The target was a pentatricopeptide repeat-containing protein from Chlamydomonadales.

Target sequence: MQVTPPPQTCGRCIRAGRESRPFTTIRPVRCEPHVCRARLQADAGQSEEERISSARAEVTKRIKSHGAAGRVRDAISALASLANLGIQPDTPAATALVQACSRDMDLAQSIFDEMFGELLTPDEVSFAVLLRGYGALNPPDWPRIDATLTTMRMKYGIEPTAVSFNALLEVCCRTSDIDRGQDIIDRMAADGVEPDEFTEEVVARRRVLRSYLRKTLL

Starting nanobody, numbered sequentially rather than by an antibody scheme: EVKLVESGGGLVQPGGSLRLSCAASGFIFGLYPMGWYRQTPGKQRDLVADINGDGTTNYGDSVKGRFTISRDNTKNTVYLQMNSLKPEDTAVYYCAREKLRPSSTPKYWGQGTQVTVSS

All structures and binding outcomes described here were computational predictions, and none was measured experimentally.

The first variant carried p.Gly53Lys in CDR2, where glycine only grazed target Ala80. With this mutation, the binder was predicted to bind far less avidly, and the starting design remained the baseline. No reliable binding arrangement emerged. A long, charged side chain probably could not fit where the loop approached the target helix so closely.

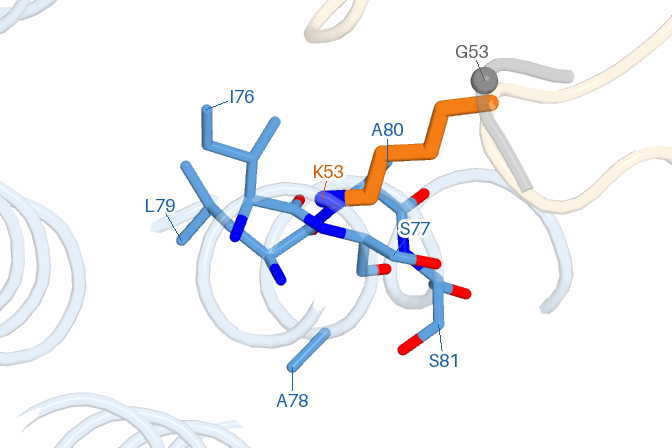
Close-up of p.Gly53Lys, with the old side chain in gray, the new one in orange and target residues Ile76 to Ser81 in blue. Dashes in these pictures mark polar contacts in a single prediction; only those that persist from model to model count as bonds in the text.

The mutation p.Asn52Ile replaced a CDR2 asparagine that hydrogen-bonded to the backbone of target Ala80 and to target Asn84, against which it also rested. It left the nanobody a much weaker predicted binder and was not retained. The model could not place this variant with confidence. Isoleucine may have been too bulky or awkwardly shaped to repay the lost hydrogen bonds with close packing.

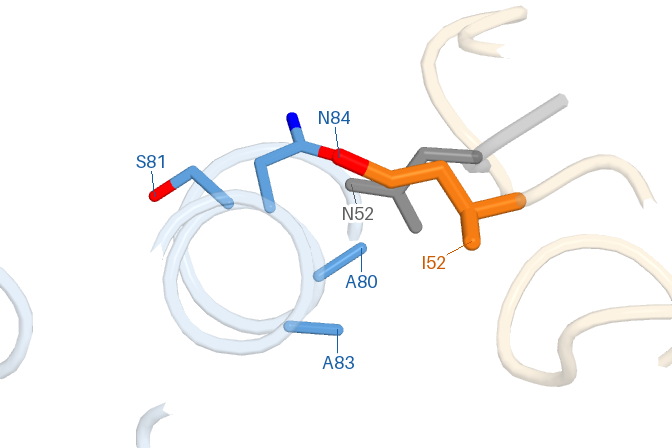
The p.Asn52Ile site with target Ala80, Ser81, Ala83 and Asn84.

In CDR3, p.Leu100Asn altered a leucine nestled against target Pro89, Met115 and Leu119. Adding it was expected to make binding far weaker, so the baseline stood. The resulting complex was too uncertain for contacts to be assigned. A polar amide was probably a poor match for these nonpolar side chains, which offered little to replace its hydrogen bonds with water.

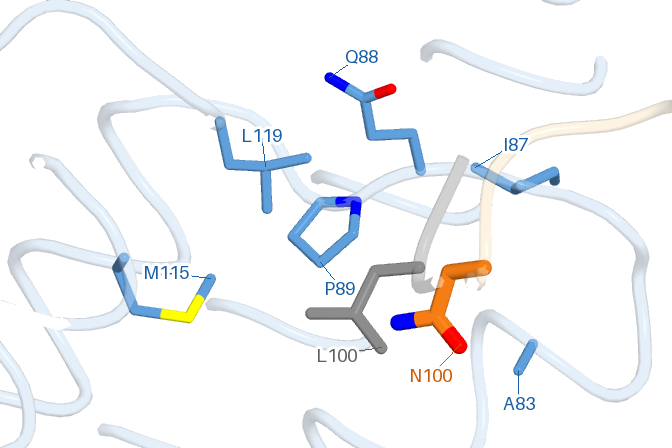
The p.Leu100Asn site with target residues including Pro89, Met115 and Leu119.

The variant p.Leu100Thr put threonine in place of the same leucine, beside target Pro89, Met115 and Leu119. With it, the binder was modelled as binding much less avidly, and leucine was kept. No dependable pose was found. Threonine, shorter and partly polar, presumably could not cover the hydrophobic patch as leucine had.

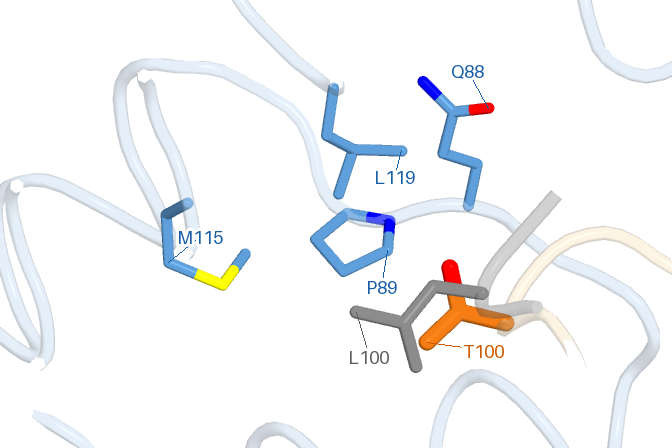
The p.Leu100Thr site with target Gln88, Pro89, Met115 and Leu119.

In CDR1, p.Ile28Val shortened a residue that lay against target Ser110, Ile111 and Glu114 and hydrogen-bonded through its backbone to Glu114. This left the nanobody a stronger predicted binder, and the variant became the baseline. In a shifted pose, Val28 contacted target Leu107, Ile111 and Glu114 and kept the backbone hydrogen bond. Binder Tyr32 lost its packing against target Glu114, and binder Arg97 lost its salt bridge to that residue. The smaller aliphatic side chain may have seated the loop well enough on the helix to outweigh those losses.

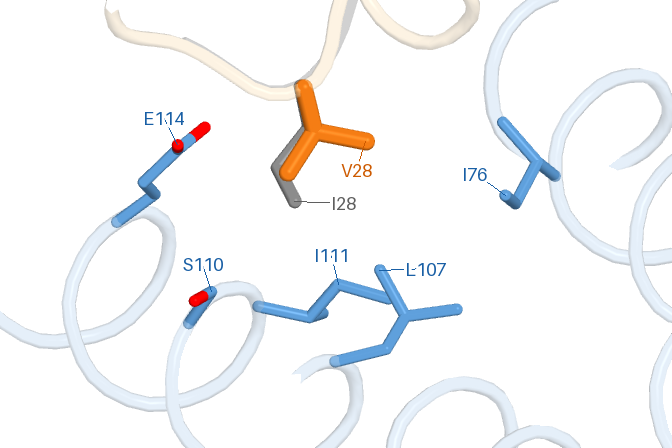
The p.Ile28Val site with target Ile76, Leu107, Ser110, Ile111 and Glu114.

The mutation p.Lys99Thr changed a CDR3 lysine that had no persistent contact with the target. Adding it made predicted binding tighter, and it joined p.Ile28Val in the baseline. Thr99 formed no lasting contact either, but the pose shifted and binder Pro102 came to rest against target Gln88. Direct contacts at position 99 did not explain the gain, which may have arisen from a change in loop conformation.

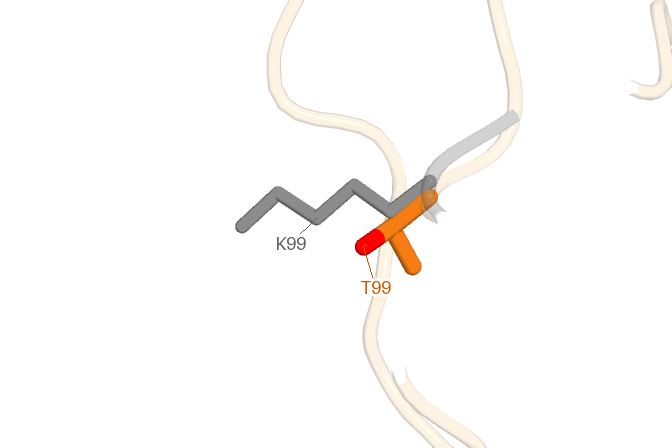
The p.Lys99Thr site, with no target residue near enough to be drawn.

The variant p.Val28Tyr introduced an aromatic ring where valine met target Leu107, Ile111 and Glu114. With this mutation, the binder was expected to bind far less avidly, and Val28 stayed. The prediction gave no trustworthy arrangement of the two proteins. A site that accommodated valine or isoleucine probably lacked room for tyrosine.

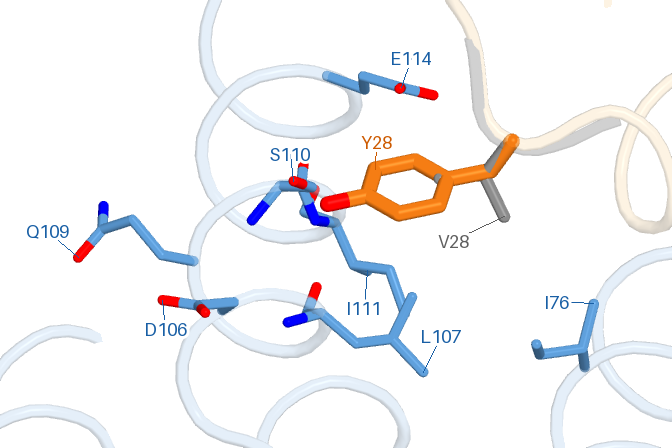
The p.Val28Tyr site with target residues including Leu107, Ser110, Ile111 and Glu114.

In CDR3, p.Lys107Tyr replaced a lysine that formed a salt bridge with target Glu118. It left the nanobody about as good a binder in the prediction, and the baseline was unchanged. The pose shifted, and Tyr107 did not consistently reach the target. The salt bridge may have contributed little overall, as is common for ion pairs exposed to water.

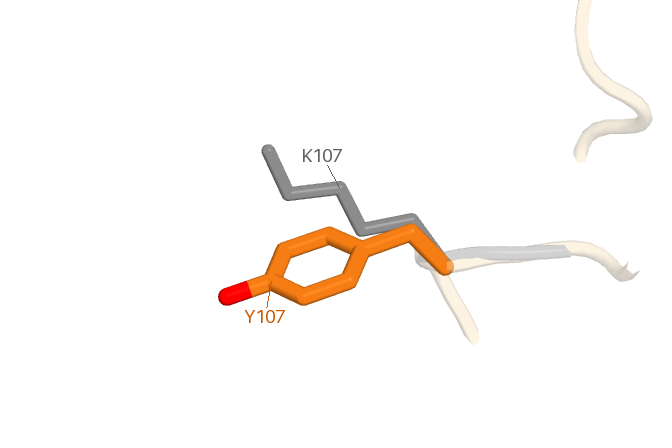
The p.Lys107Tyr site, with no target residue close enough to appear.

The mutation p.Arg101Leu changed a CDR3 arginine that hydrogen-bonded to the backbone of target Glu118 and leaned on target Leu119. Adding it made little difference to computed binding, so arginine was retained. In the adjusted pose, Leu101 touched target Gln88 and Leu119, while binder Pro102 lost its contact with Gln88. The new packing may have roughly balanced the interactions given up.

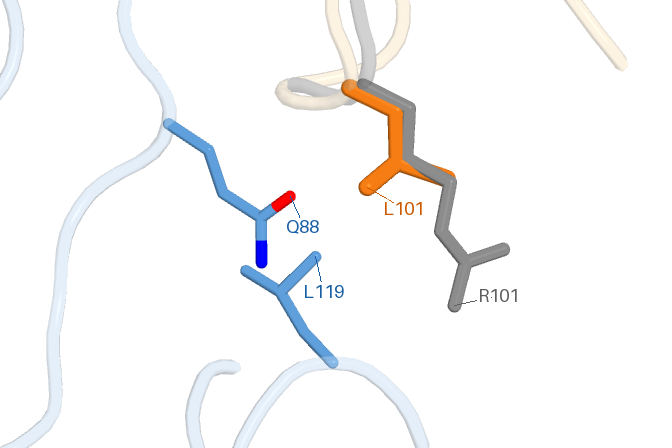
The p.Arg101Leu site with target Gln88 and Leu119.

At the adjacent position, p.Pro102Asn replaced the proline that rested against target Gln88. With it, the binder was predicted to bind much less avidly, and the mutation was set aside. The pose moved, leaving Asn102 in only glancing contact with target Gly86 and Gln88. The proline ring probably both supplied a packing surface and held CDR3 in a shape suited to this target loop.

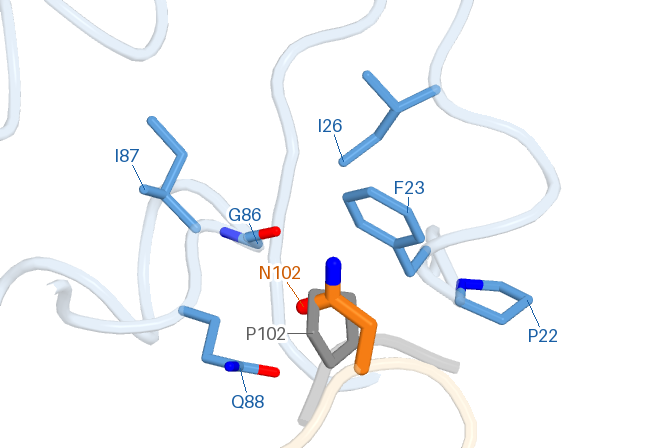
The p.Pro102Asn site with target residues including Gly86, Ile87 and Gln88.

In CDR2, p.Thr56Asp altered a threonine that both hydrogen-bonded to and lay against target Asn84. It left the nanobody a far weaker predicted binder, and the baseline kept threonine. The variant could not be reliably positioned on the target. Aspartate may have failed to reproduce threonine's combination of hydroxyl and methyl groups, while adding a negative charge near binder Asp54.

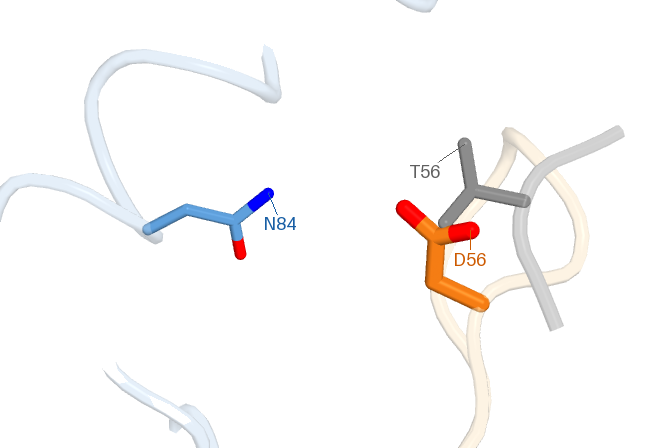
The p.Thr56Asp site with target Asn84.

The mutation p.Leu100Thr was then examined on the baseline containing Val28 and Thr99, in which the leucine contacted target Met115 and Leu119. Adding it was expected to make binding much weaker, and it was not carried forward. Once more, no credible pose emerged. The agreement between the two backgrounds suggested that this patch needed a larger, more hydrophobic side chain than threonine.

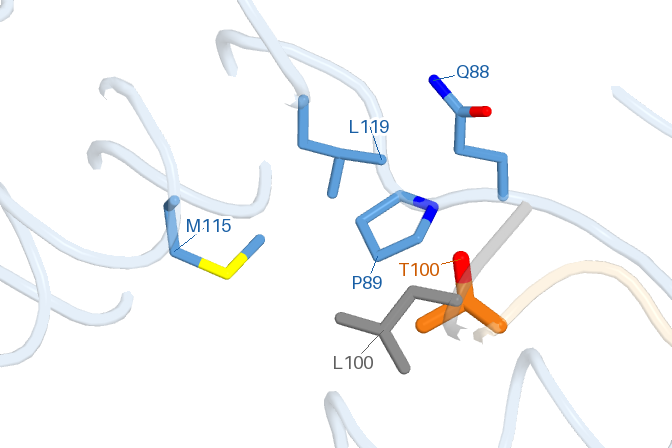
Close-up of p.Leu100Thr beside target Gln88, Pro89, Met115 and Leu119.

The variant p.Gly53Ile placed a branched, nonpolar side chain at the CDR2 glycine that brushed target Ala80. With this mutation, the binder was modelled as binding far less avidly, and glycine remained. The nanobody adopted a different pose, with Ile53 against target Arg153. Together with the lysine result, this suggested that the original arrangement had no space for a large side chain here, whether charged or not.

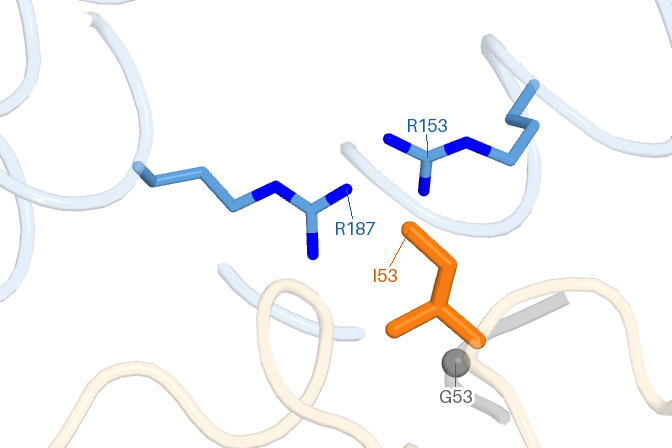
The p.Gly53Ile site with target Arg153 and Arg187.

The mutation p.Asn52Val replaced the CDR2 asparagine that hydrogen-bonded to the target at Asn84 and the Ala80 backbone. It left the nanobody a stronger predicted binder and entered the baseline. The pose shifted, Val52 settled against target Ala83 and Asn84, and binder Asp54 gained a contact with target Ser81. Compact nonpolar packing apparently more than compensated for the lost hydrogen bonds. Isoleucine is only one methylene group larger, so its very different outcome pointed to a tight size limit.

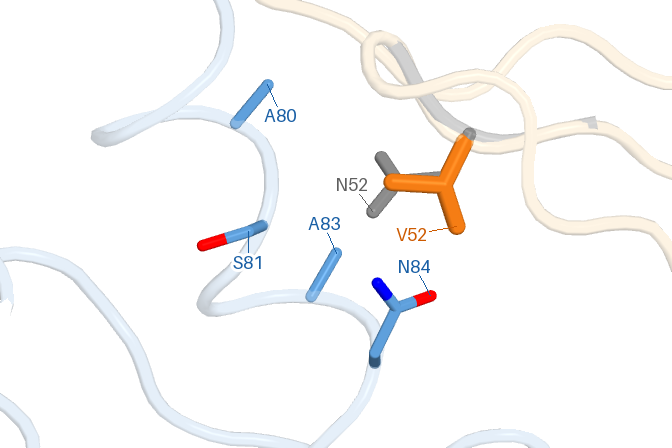
The p.Asn52Val site with target Ala80, Ser81, Ala83 and Asn84.

On this baseline, p.Lys107Tyr again replaced the CDR3 lysine paired with target Glu118. Adding it left predicted binding essentially no different, and lysine was kept. The pose shifted, and the tyrosine found no stable partner on the target, supporting the inference that the salt bridge was dispensable.

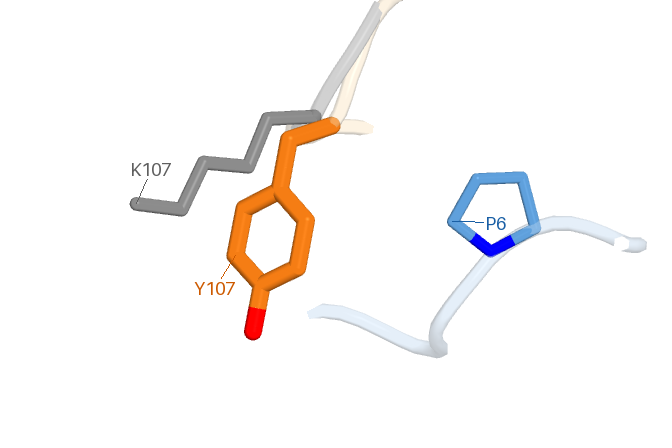
The p.Lys107Tyr site with target Pro6.

The best design overall was p.Ile28Val + p.Asn52Val + p.Lys99Thr. It was predicted to bind far better than the starting nanobody, and its interface was modelled with confidence.

Its sequence was: EVKLVESGGGLVQPGGSLRLSCAASGFVFGLYPMGWYRQTPGKQRDLVADIVGDGTTNYGDSVKGRFTISRDNTKNTVYLQMNSLKPEDTAVYYCARETLRPSSTPKYWGQGTQVTVSS

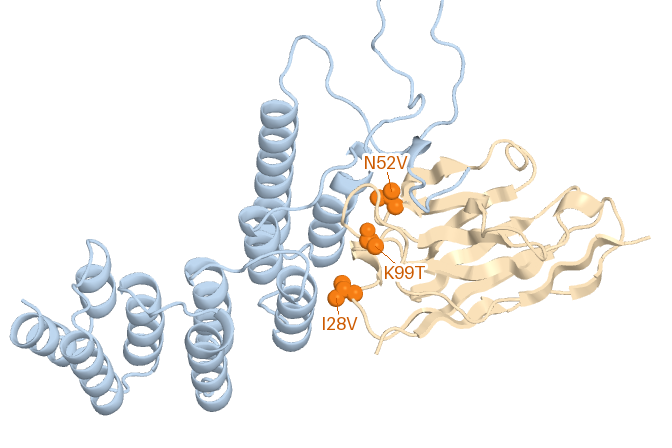
The whole final complex, with the target in pale blue, the binder in pale orange and the side chains of p.Ile28Val + p.Asn52Val + p.Lys99Thr as orange spheres.

Taken together, the predictions favored closely fitted aliphatic side chains in all three binder loops. In CDR1, they preferred valine at position 28, against target Leu107, Ile111 and Glu114. Binder Leu31 also covered target Ile76 and Leu79, and binder Tyr32 hydrogen-bonded to target Glu114, although neither was varied. In CDR2, the target helix from Ala80 to Asn84 was best matched by a compact valine at 52, glycine at 53 and threonine at 56, with binder Asp54 and Thr56 hydrogen-bonding to target Asn84.

In CDR3, the predictions favored a hydrophobic leucine at 100 against target Met115 and Leu119, a rigid proline at 102 against target Gly86 and Gln88, and threonine over lysine at the noncontacting position 99. Binder Ser103, which was not varied, hydrogen-bonded to the backbone of target Gly11. Positions 101 and 107 were more permissive, each tolerating the loss of its positive charge. The changes to avoid, as judged by predicted binding, were an aromatic ring at binder position 28, isoleucine at 52, large side chains at 53, aspartate at 56, small polar residues at 100 and asparagine in place of Pro102.